# Substitutions in a minibinder against a bacterial DUF1841 family protein

Target, a DUF1841 family protein: MKKYDPHTAPVPEDWNLLDEAERIELIKRYHKKARVKLPNATLHAGIHTGVENQIAMGDETPVARTIERLLDEGLDRHDALHAVGAALAHHIHAIMANPETAPGEDAYYQELEALTARKWRES

Starting minibinder: LEKLLKIPENSPLMRDIKRNLIQIFLAMKKDKAEELIASGDYEALAELESNDEKFLEEVYDLMGKEVEELIDIGKGKIDGRNV

Backbone model:
């Protein structure tokens, strides 16, 4: 896989051939082609990578279904990735704050269930 | 680093999240190292290479800002079409 576009889901077989560092670099290349400079492009690309990994996991997580639901509600795929990415980054941030009492995956899944296109655009 | 990240690996998702965070940390550390090499600040580079705990604190702070940035994209305060 030579090119990443957030509007088109990666083919899981192609995505799985990349290691995590390669995935992050591929997404960073997408952001470099855009004129917009990010305060922390690597971190942002890392969150994109985390969401794409979870989509590629299929039914092991609710993320693929959450993305599909957000599309049905009117977000494009890139917007949906950002909505899920905010939940992921928030979950990771909470884990880092208190590793000994880190929230479990149920907290993340509850946040994903609460996402709607309307709430995302209002937030 | 893995010892500093006491994240449970009790599910496929939690294992993936831990792997993702480790790779984010390493990618950000690489970027910082390259910046320090370019500026010739080898004292700061040595500190970076020897103190993962300190750099993890920086990643924590930036993760909080990432949440805020993503929320701002959702509100339309930042054009998210190319990020």
């Amino acid at each position: 896989m030579k090119k990443y576009d957030p509007h088109t889901a990666p083919v899981p077989e192609d995505w799985n051939l990349l290691d995590e560092a390669e995935r992050i670099e591929l997404i960073k290349r997408y952001h470099k082609k855009a004129r917009v400079k990010l305060p922390n492009a690597t971190l942002h690309a890392g969150i994109h990578t985390g969401v794409e990994n979870q989509i590629a996991m299929g039914d092991e997580t609710p993320v693929a279904r959450t993305i599909e639901r957000l599309l049905d509600e009117g977000l494009d795929r890139h917007d949906a990735l950002h909505a899920v990415g905010a939940a992921l980054a928030h979950h990771i941030h909470a884990i880092m704050a208190n590793p000994e009492t880190a929230p479990g995956e149920d907290a993340y899944y509850q946040e994903l269930e609460a996402l709607t296109a309307r709430k995302w655009r209002e937030s | 680093l893995e010892k500093l990240l006491k994240i449970p690996e009790n599910s496929p998702l939690m294992r993936d999240i831990k792997r993702n965070l480790i790779q984010i940390f390493l990618a950000m550390k690489k970027d910082k190292a390259e910046e320090l090499i370019a500026s010739g600040d080898y004292e700061a580079l040595a500190e970076l290479e020897s103190n993962d705990e300190k750099f993890l604190e920086e990643v924590y702070d930036l993760m909080g800002k990432e949440v805020e940035e993503l929320i701002d994209i959702g509100k339309g305060k930042i054009d998210g079409r190319n990020v």

All structures and effects on binding described here were computed, and none has been tested by experiment.

## Along the binder's helix 4

The first mutant, Tyr60Arg, was predicted to bind about as well as the starting design, which remained the baseline. The tyrosine lay against target His93, Met96 and Ala97, with a backbone hydrogen bond to His93. Arginine kept only Met96 and Ala97, while binder Lys6 picked up target Pro99, so the aromatic ring appeared dispensable.

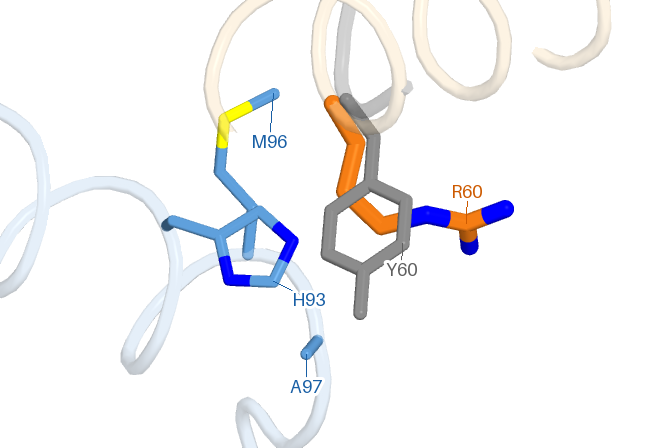
Tyr60Arg, with the old side chain in gray, the new one in orange, and target His93, Met96 and Ala97 in blue. Here and below, any dashes link polar atoms that lie close in one sampled model; the text goes by what most predictions agree on, which may be fewer bonds.

Leu62Ala left predicted binding essentially unchanged. The leucine only grazed target Asn40 and Leu43, as did the alanine, so there was probably little packing to lose.

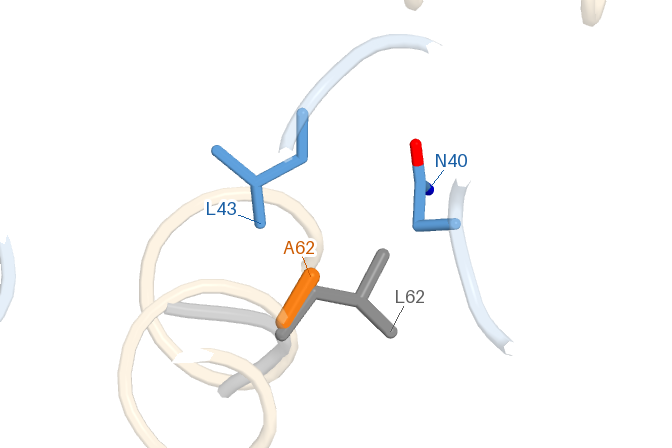
Leu62Ala beside target Asn40 and Leu43.

Lys75Asn was predicted to improve binding and became the baseline. Both side chains rested against the target's C-terminal Ser123 and hydrogen-bonded to its backbone, so the contacts did not explain the gain. A short amide may cost less to hold in place than a flexible lysine, but that is conjecture.

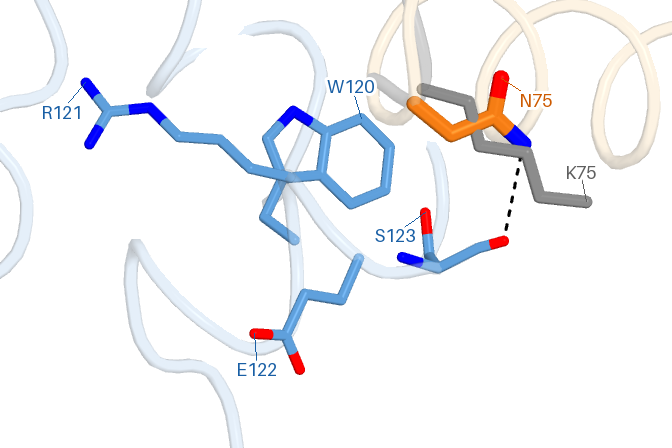
Lys75Asn near target Trp120, Arg121, Glu122 and Ser123.

## The C-terminal part of binder helix 2

With Ala27Leu, the binder was predicted to bind more tightly, and the substitution was carried forward alongside Asn75. Alanine had scarcely reached target Thr42, whereas leucine lay on Ala21 and Ile24 of a target helix. Binder Gln23 also settled against those residues, and binder Arg19 formed a salt bridge with target Glu20. The larger aliphatic side chain probably covered a nonpolar patch that alanine could not reach.

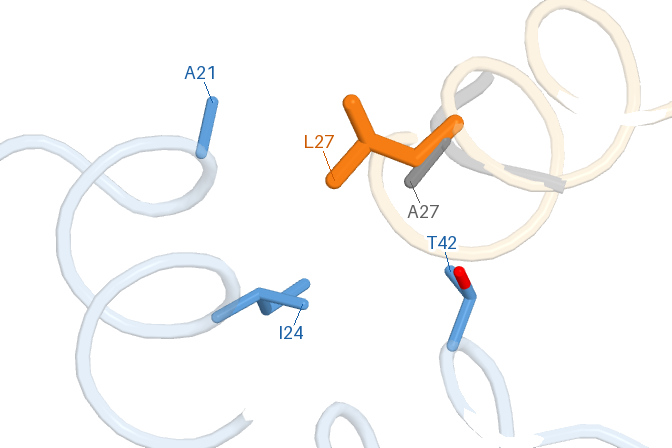
Ala27Leu with target Ala21, Ile24 and Thr42.

Next door, Met28Phe came out behind in the prediction and was dropped. Methionine fitted against target Asn40, Thr42 and Leu43. The ring kept Thr42 and Leu43 but lost Asn40, and binder Leu27 came away from target Ala21. A rigid aromatic group may have disturbed packing that the pliable methionine allowed.

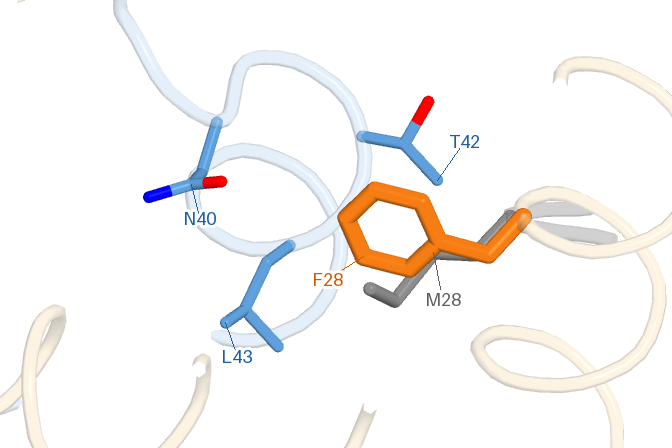
Met28Phe facing target Asn40, Thr42 and Leu43.

## Helix 4 at the target's Pro39 loop and His82 helix

Leu62Ala, now made on the baseline carrying Leu27 and Asn75, again had no appreciable effect on predicted binding. Leucine brushed target Pro39, Asn40 and Leu43, and alanine brushed the latter two. The backbone hydrogen bond from binder Arg81 to target Tyr30 disappeared without evident cost.

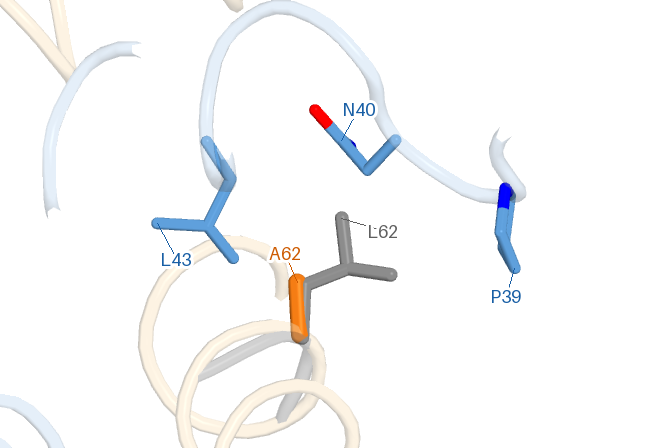
Leu62Ala near target Pro39, Asn40 and Leu43.

The Ile71Val mutant came out level with the baseline in the prediction. Valine still leaned on target Ser123, suggesting that isoleucine's extra carbon added little there.

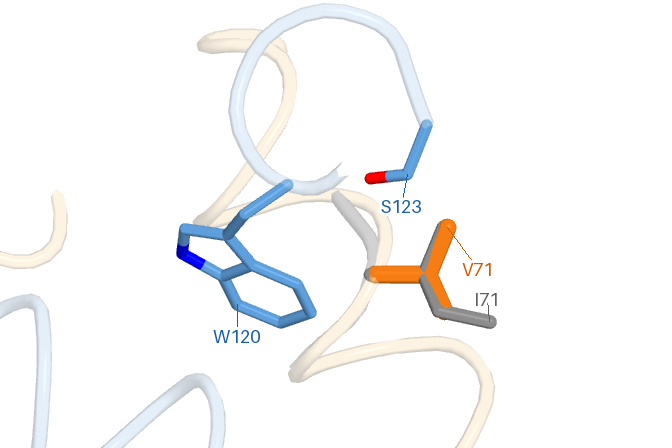
Ile71Val beside target Trp120 and Ser123.

Leu70Phe was predicted to impair binding. Leucine sat on target His82, Gly85 and Ala86, where small residues let a side chain come close to the helix. Phenylalanine kept these contacts and also reached target His44, Ile47 and His48, but in the binder's tail Arg81 and Asn82 lost target Tyr30 and Ala34, respectively. The ring may have been too bulky to fit without shifting its surroundings.

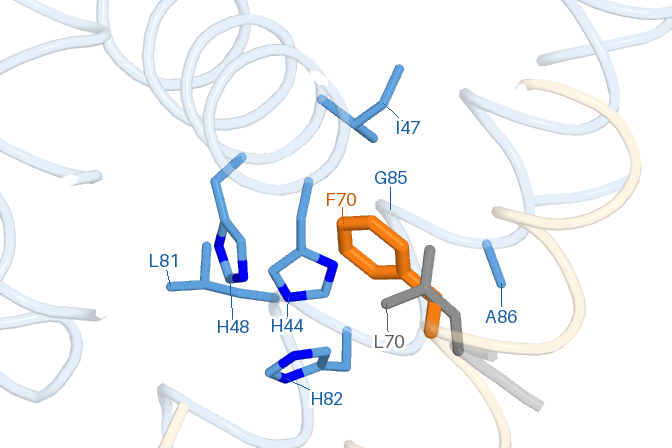
Leu70Phe among target His44, Ile47, His48, His82, Gly85 and Ala86.

At the same position, Leu70Asn was expected to give a weaker binder, so leucine stayed. Asparagine held on to target Ala86 but lost His82 and Gly85, and its amide gained no hydrogen bond to the target in return. Taken with the phenylalanine, this suggested a site suited to a nonpolar side chain of intermediate size.

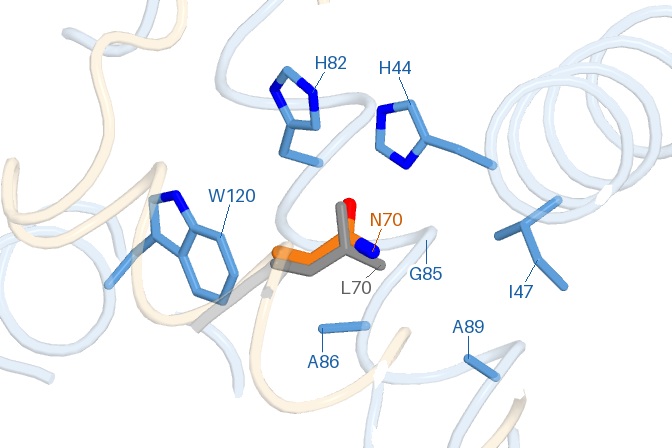
Leu70Asn with surrounding target residues, including His82, Gly85 and Ala86.

## Around target Leu43 and Ser123

Met28Thr, in helix 2, made little difference to predicted binding. Threonine only skimmed target Asn40, Thr42 and Leu43, on which methionine had rested. Elsewhere, binder Arg19 lost its salt bridge to target Glu20, and binder Asp16 gained a hydrogen bond to target Asn53. Since less packing was tolerated here, the earlier phenylalanine penalty more likely came from bulk or shape than from losing Asn40.

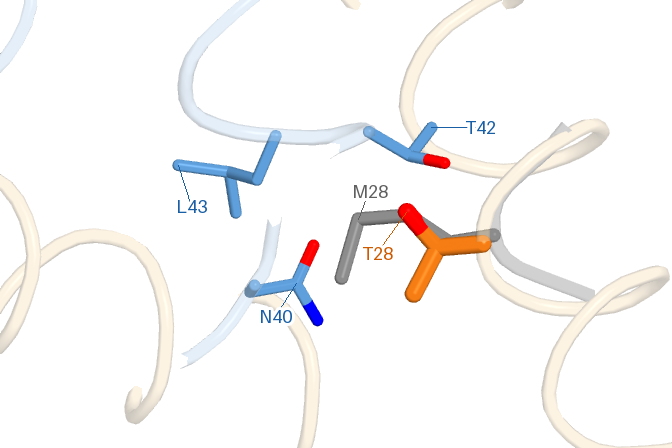
Met28Thr facing target Asn40, Thr42 and Leu43.

The prediction for Leu62Phe roughly matched the baseline. The ring made real contact with target Pro39 and Asn40, which leucine had only approached, while binder Met28 lost target Leu43. These changes may have offset each other, or contact with this loop from position 62 may simply be worth little.

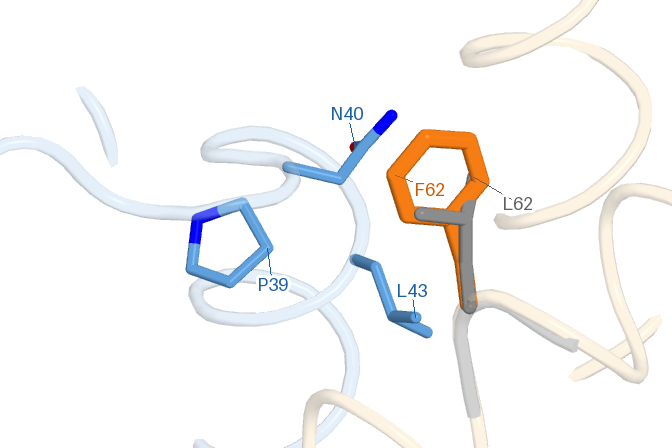
Leu62Phe beside target Pro39, Asn40 and Leu43.

Ile71Arg was expected to bind neither more tightly nor more weakly. Arginine preserved the contact with target Ser123 and added a backbone hydrogen bond to it. Isoleucine, valine and arginine thus behaved alike, as one might expect of a partly exposed position at the rim.

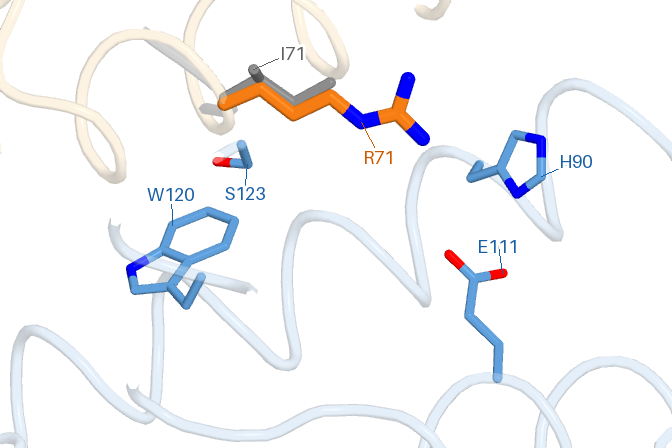
Ile71Arg with target His90, Glu111, Trp120 and Ser123.

In binder helix 2, Ile24Asn left the prediction about where it was. Isoleucine had covered target Leu43 and Gly46. Asparagine gave up Gly46 but stayed on Leu43, hydrogen-bonded to its backbone and touched the target's own Ile24. That bond may have paid for placing a polar group in the interface, a compensation that asparagine at position 70 had lacked.

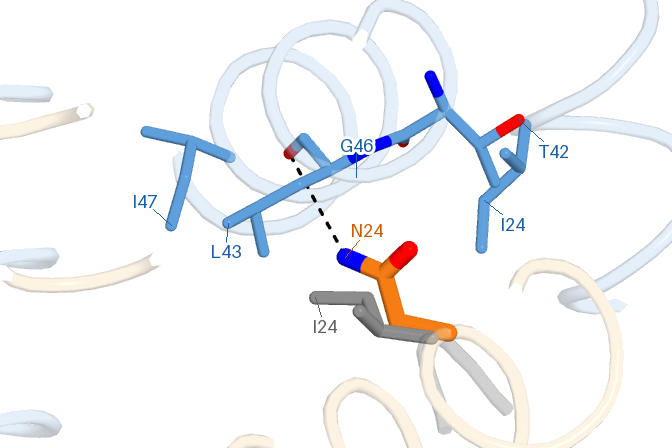
Binder Ile24Asn among target Ile24, Thr42, Leu43, Gly46 and Ile47.

Leu62Met produced no clear change in predicted binding. Methionine lay across target Pro39, Asn40 and Leu43 more closely than leucine had, and binder Met28 again lost Leu43. With alanine, phenylalanine and methionine all neutral, position 62 seemed indifferent to size, and the baseline kept its leucine.

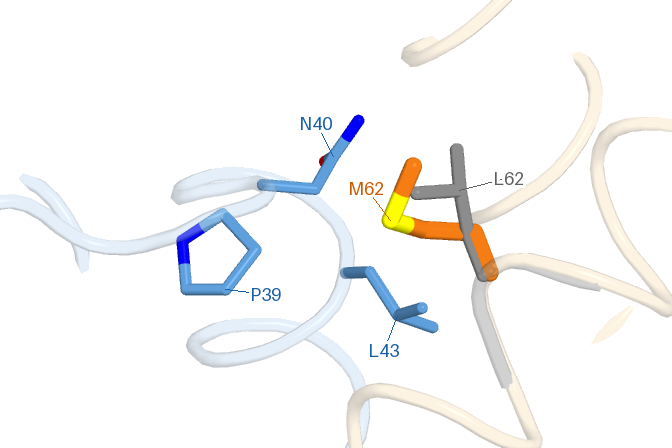
Leu62Met next to target Pro39, Asn40 and Leu43.

## The binder's tail and the target loop from Val36 to Pro39

Gly80Tyr, in the binder's C-terminal loop, was predicted to bind more weakly and was not kept. Glycine lightly touched target His78 and His82, whereas tyrosine found no stable partner. The bond from binder Arg81 to target Tyr30 also went, although that had happened harmlessly with Leu62Ala. Glycine permits backbone angles that are unfavorable for other residues, and the tail may have needed that freedom or lacked room for a ring.

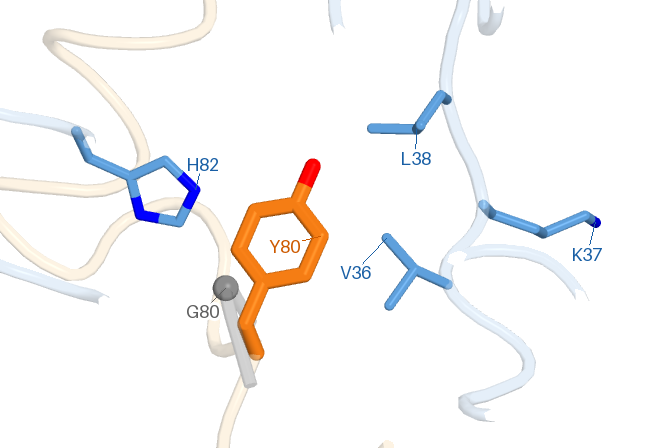
Gly80Tyr with target Val36, Lys37, Leu38 and His82.

Glu69Phe, in helix 4, came out ahead in the prediction and joined the baseline. Glutamate had contacted only target Pro39, while phenylalanine spread over Val36, Leu38, Pro39 and His44. Those loop residues offer a largely nonpolar surface beside the histidine, which plausibly suited an aromatic ring better than a carboxylate that is costly to desolvate. Farther off, binder Lys6, Ile7 and Met14 gained contacts with target Glu100, Pro99 and Ile95, respectively, which may also have contributed.

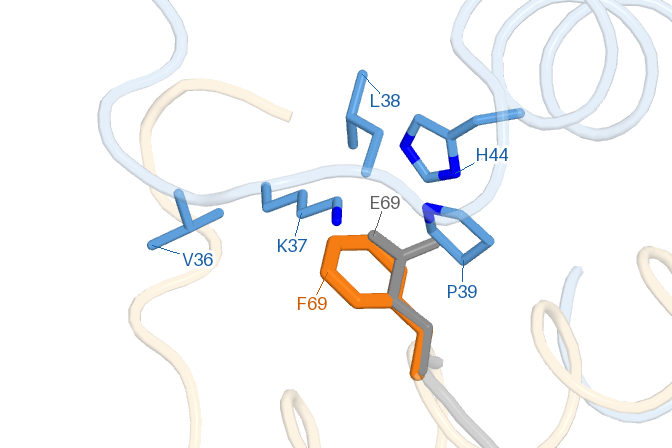
Glu69Phe beside target Val36, Lys37, Leu38, Pro39 and His44.

## Along the target from Met96 to His78

Against the baseline now carrying Phe69, Val67Ile was predicted to be neutral. This helix 4 valine rested on target Ala89 and His90. Isoleucine extended the contact to His93, while binder Lys65 lost target Pro39. There was apparently room for another carbon but no net reward for it.

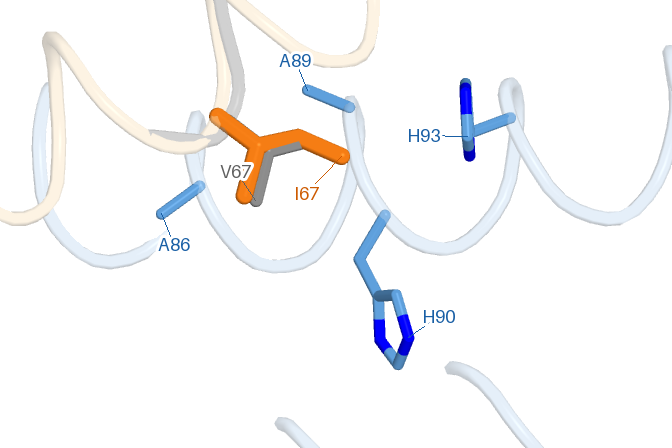
Val67Ile with target Ala86, Ala89, His90 and His93.

Leu56Ala, earlier in the same helix, came out about even in the prediction. Leucine had pressed on target Met96, which alanine hardly reached, and binder Met63 lost its contact with Met96 too. Binder Leu21, Val59 and Tyr60 also surrounded that methionine, perhaps making Leu56 redundant.

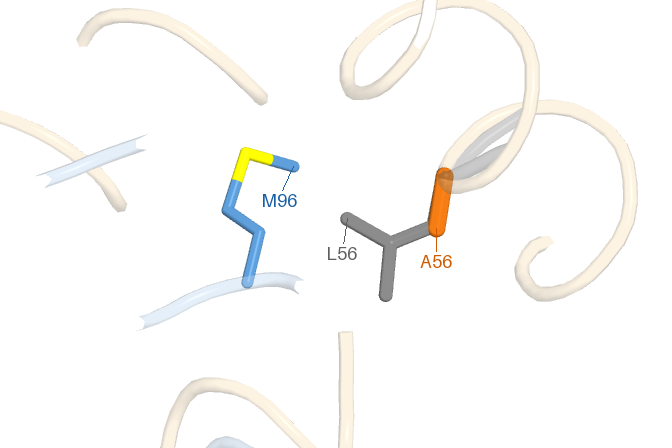
Leu56Ala opposite target Met96.

In the tail, Arg81His did not noticeably shift predicted binding, and arginine was retained. Histidine lost the backbone hydrogen bond to target Tyr30 and made no lasting contact of its own. That bond had vanished in every mutant predicted to be weaker, but its harmless loss here argued against it being the cause.

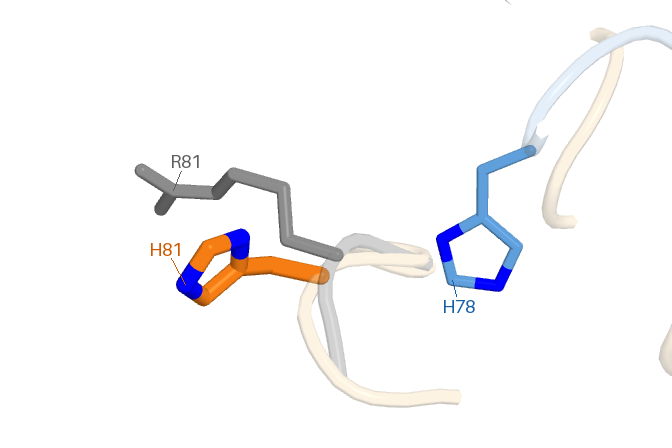
Arg81His near target His78.

## The interface as a whole

The best design was Ala27Leu/Glu69Phe/Lys75Asn. It was predicted to bind far more tightly than the starting design, and its interface was modeled with confidence.

Final sequence: LEKLLKIPENSPLMRDIKRNLIQIFLLMKKDKAEELIASGDYEALAELESNDEKFLEEVYDLMGKEVEFLIDIGNGKIDGRNV

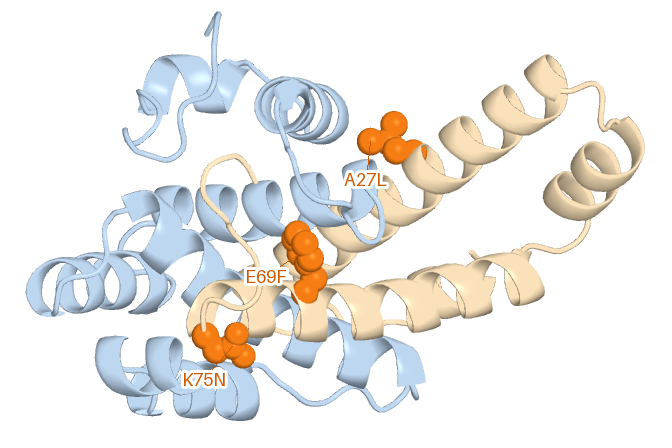
The final complex, with the target in pale blue, the binder in pale orange and the Ala27Leu/Glu69Phe/Lys75Asn side chains as orange spheres.

The predictions favored a binder that lays nonpolar faces of helices 2 and 4 on this target and extends them to nearby hydrophobic patches. That meant leucine at position 27 for target Ala21 and Ile24, phenylalanine at 69 for target Val36, Leu38, Pro39 and His44, and a medium-sized aliphatic residue at 70 over target Gly85 and Ala86. Asparagine was preferred to lysine at 75, beside target Ser123, for reasons the contacts left open.

In the model, binder Leu13, Ile17, Leu21 and Met63 supplied further hydrophobic packing, while Asn20, Asp31, Glu66 and the backbone of Val83 made polar contacts. None was substituted, so their importance was inferred from structure alone. Binder positions 24, 56, 60, 62, 67, 71 and 81 accepted the individual substitutions tried without predicted benefit.

The predictions disfavored phenylalanine at 28 or 70, a small polar amide at 70, and tyrosine in place of the tail's Gly80. Added bulk appeared to help where it covered unused nonpolar target surface, but touching more of the target was not in itself enough to improve predicted binding.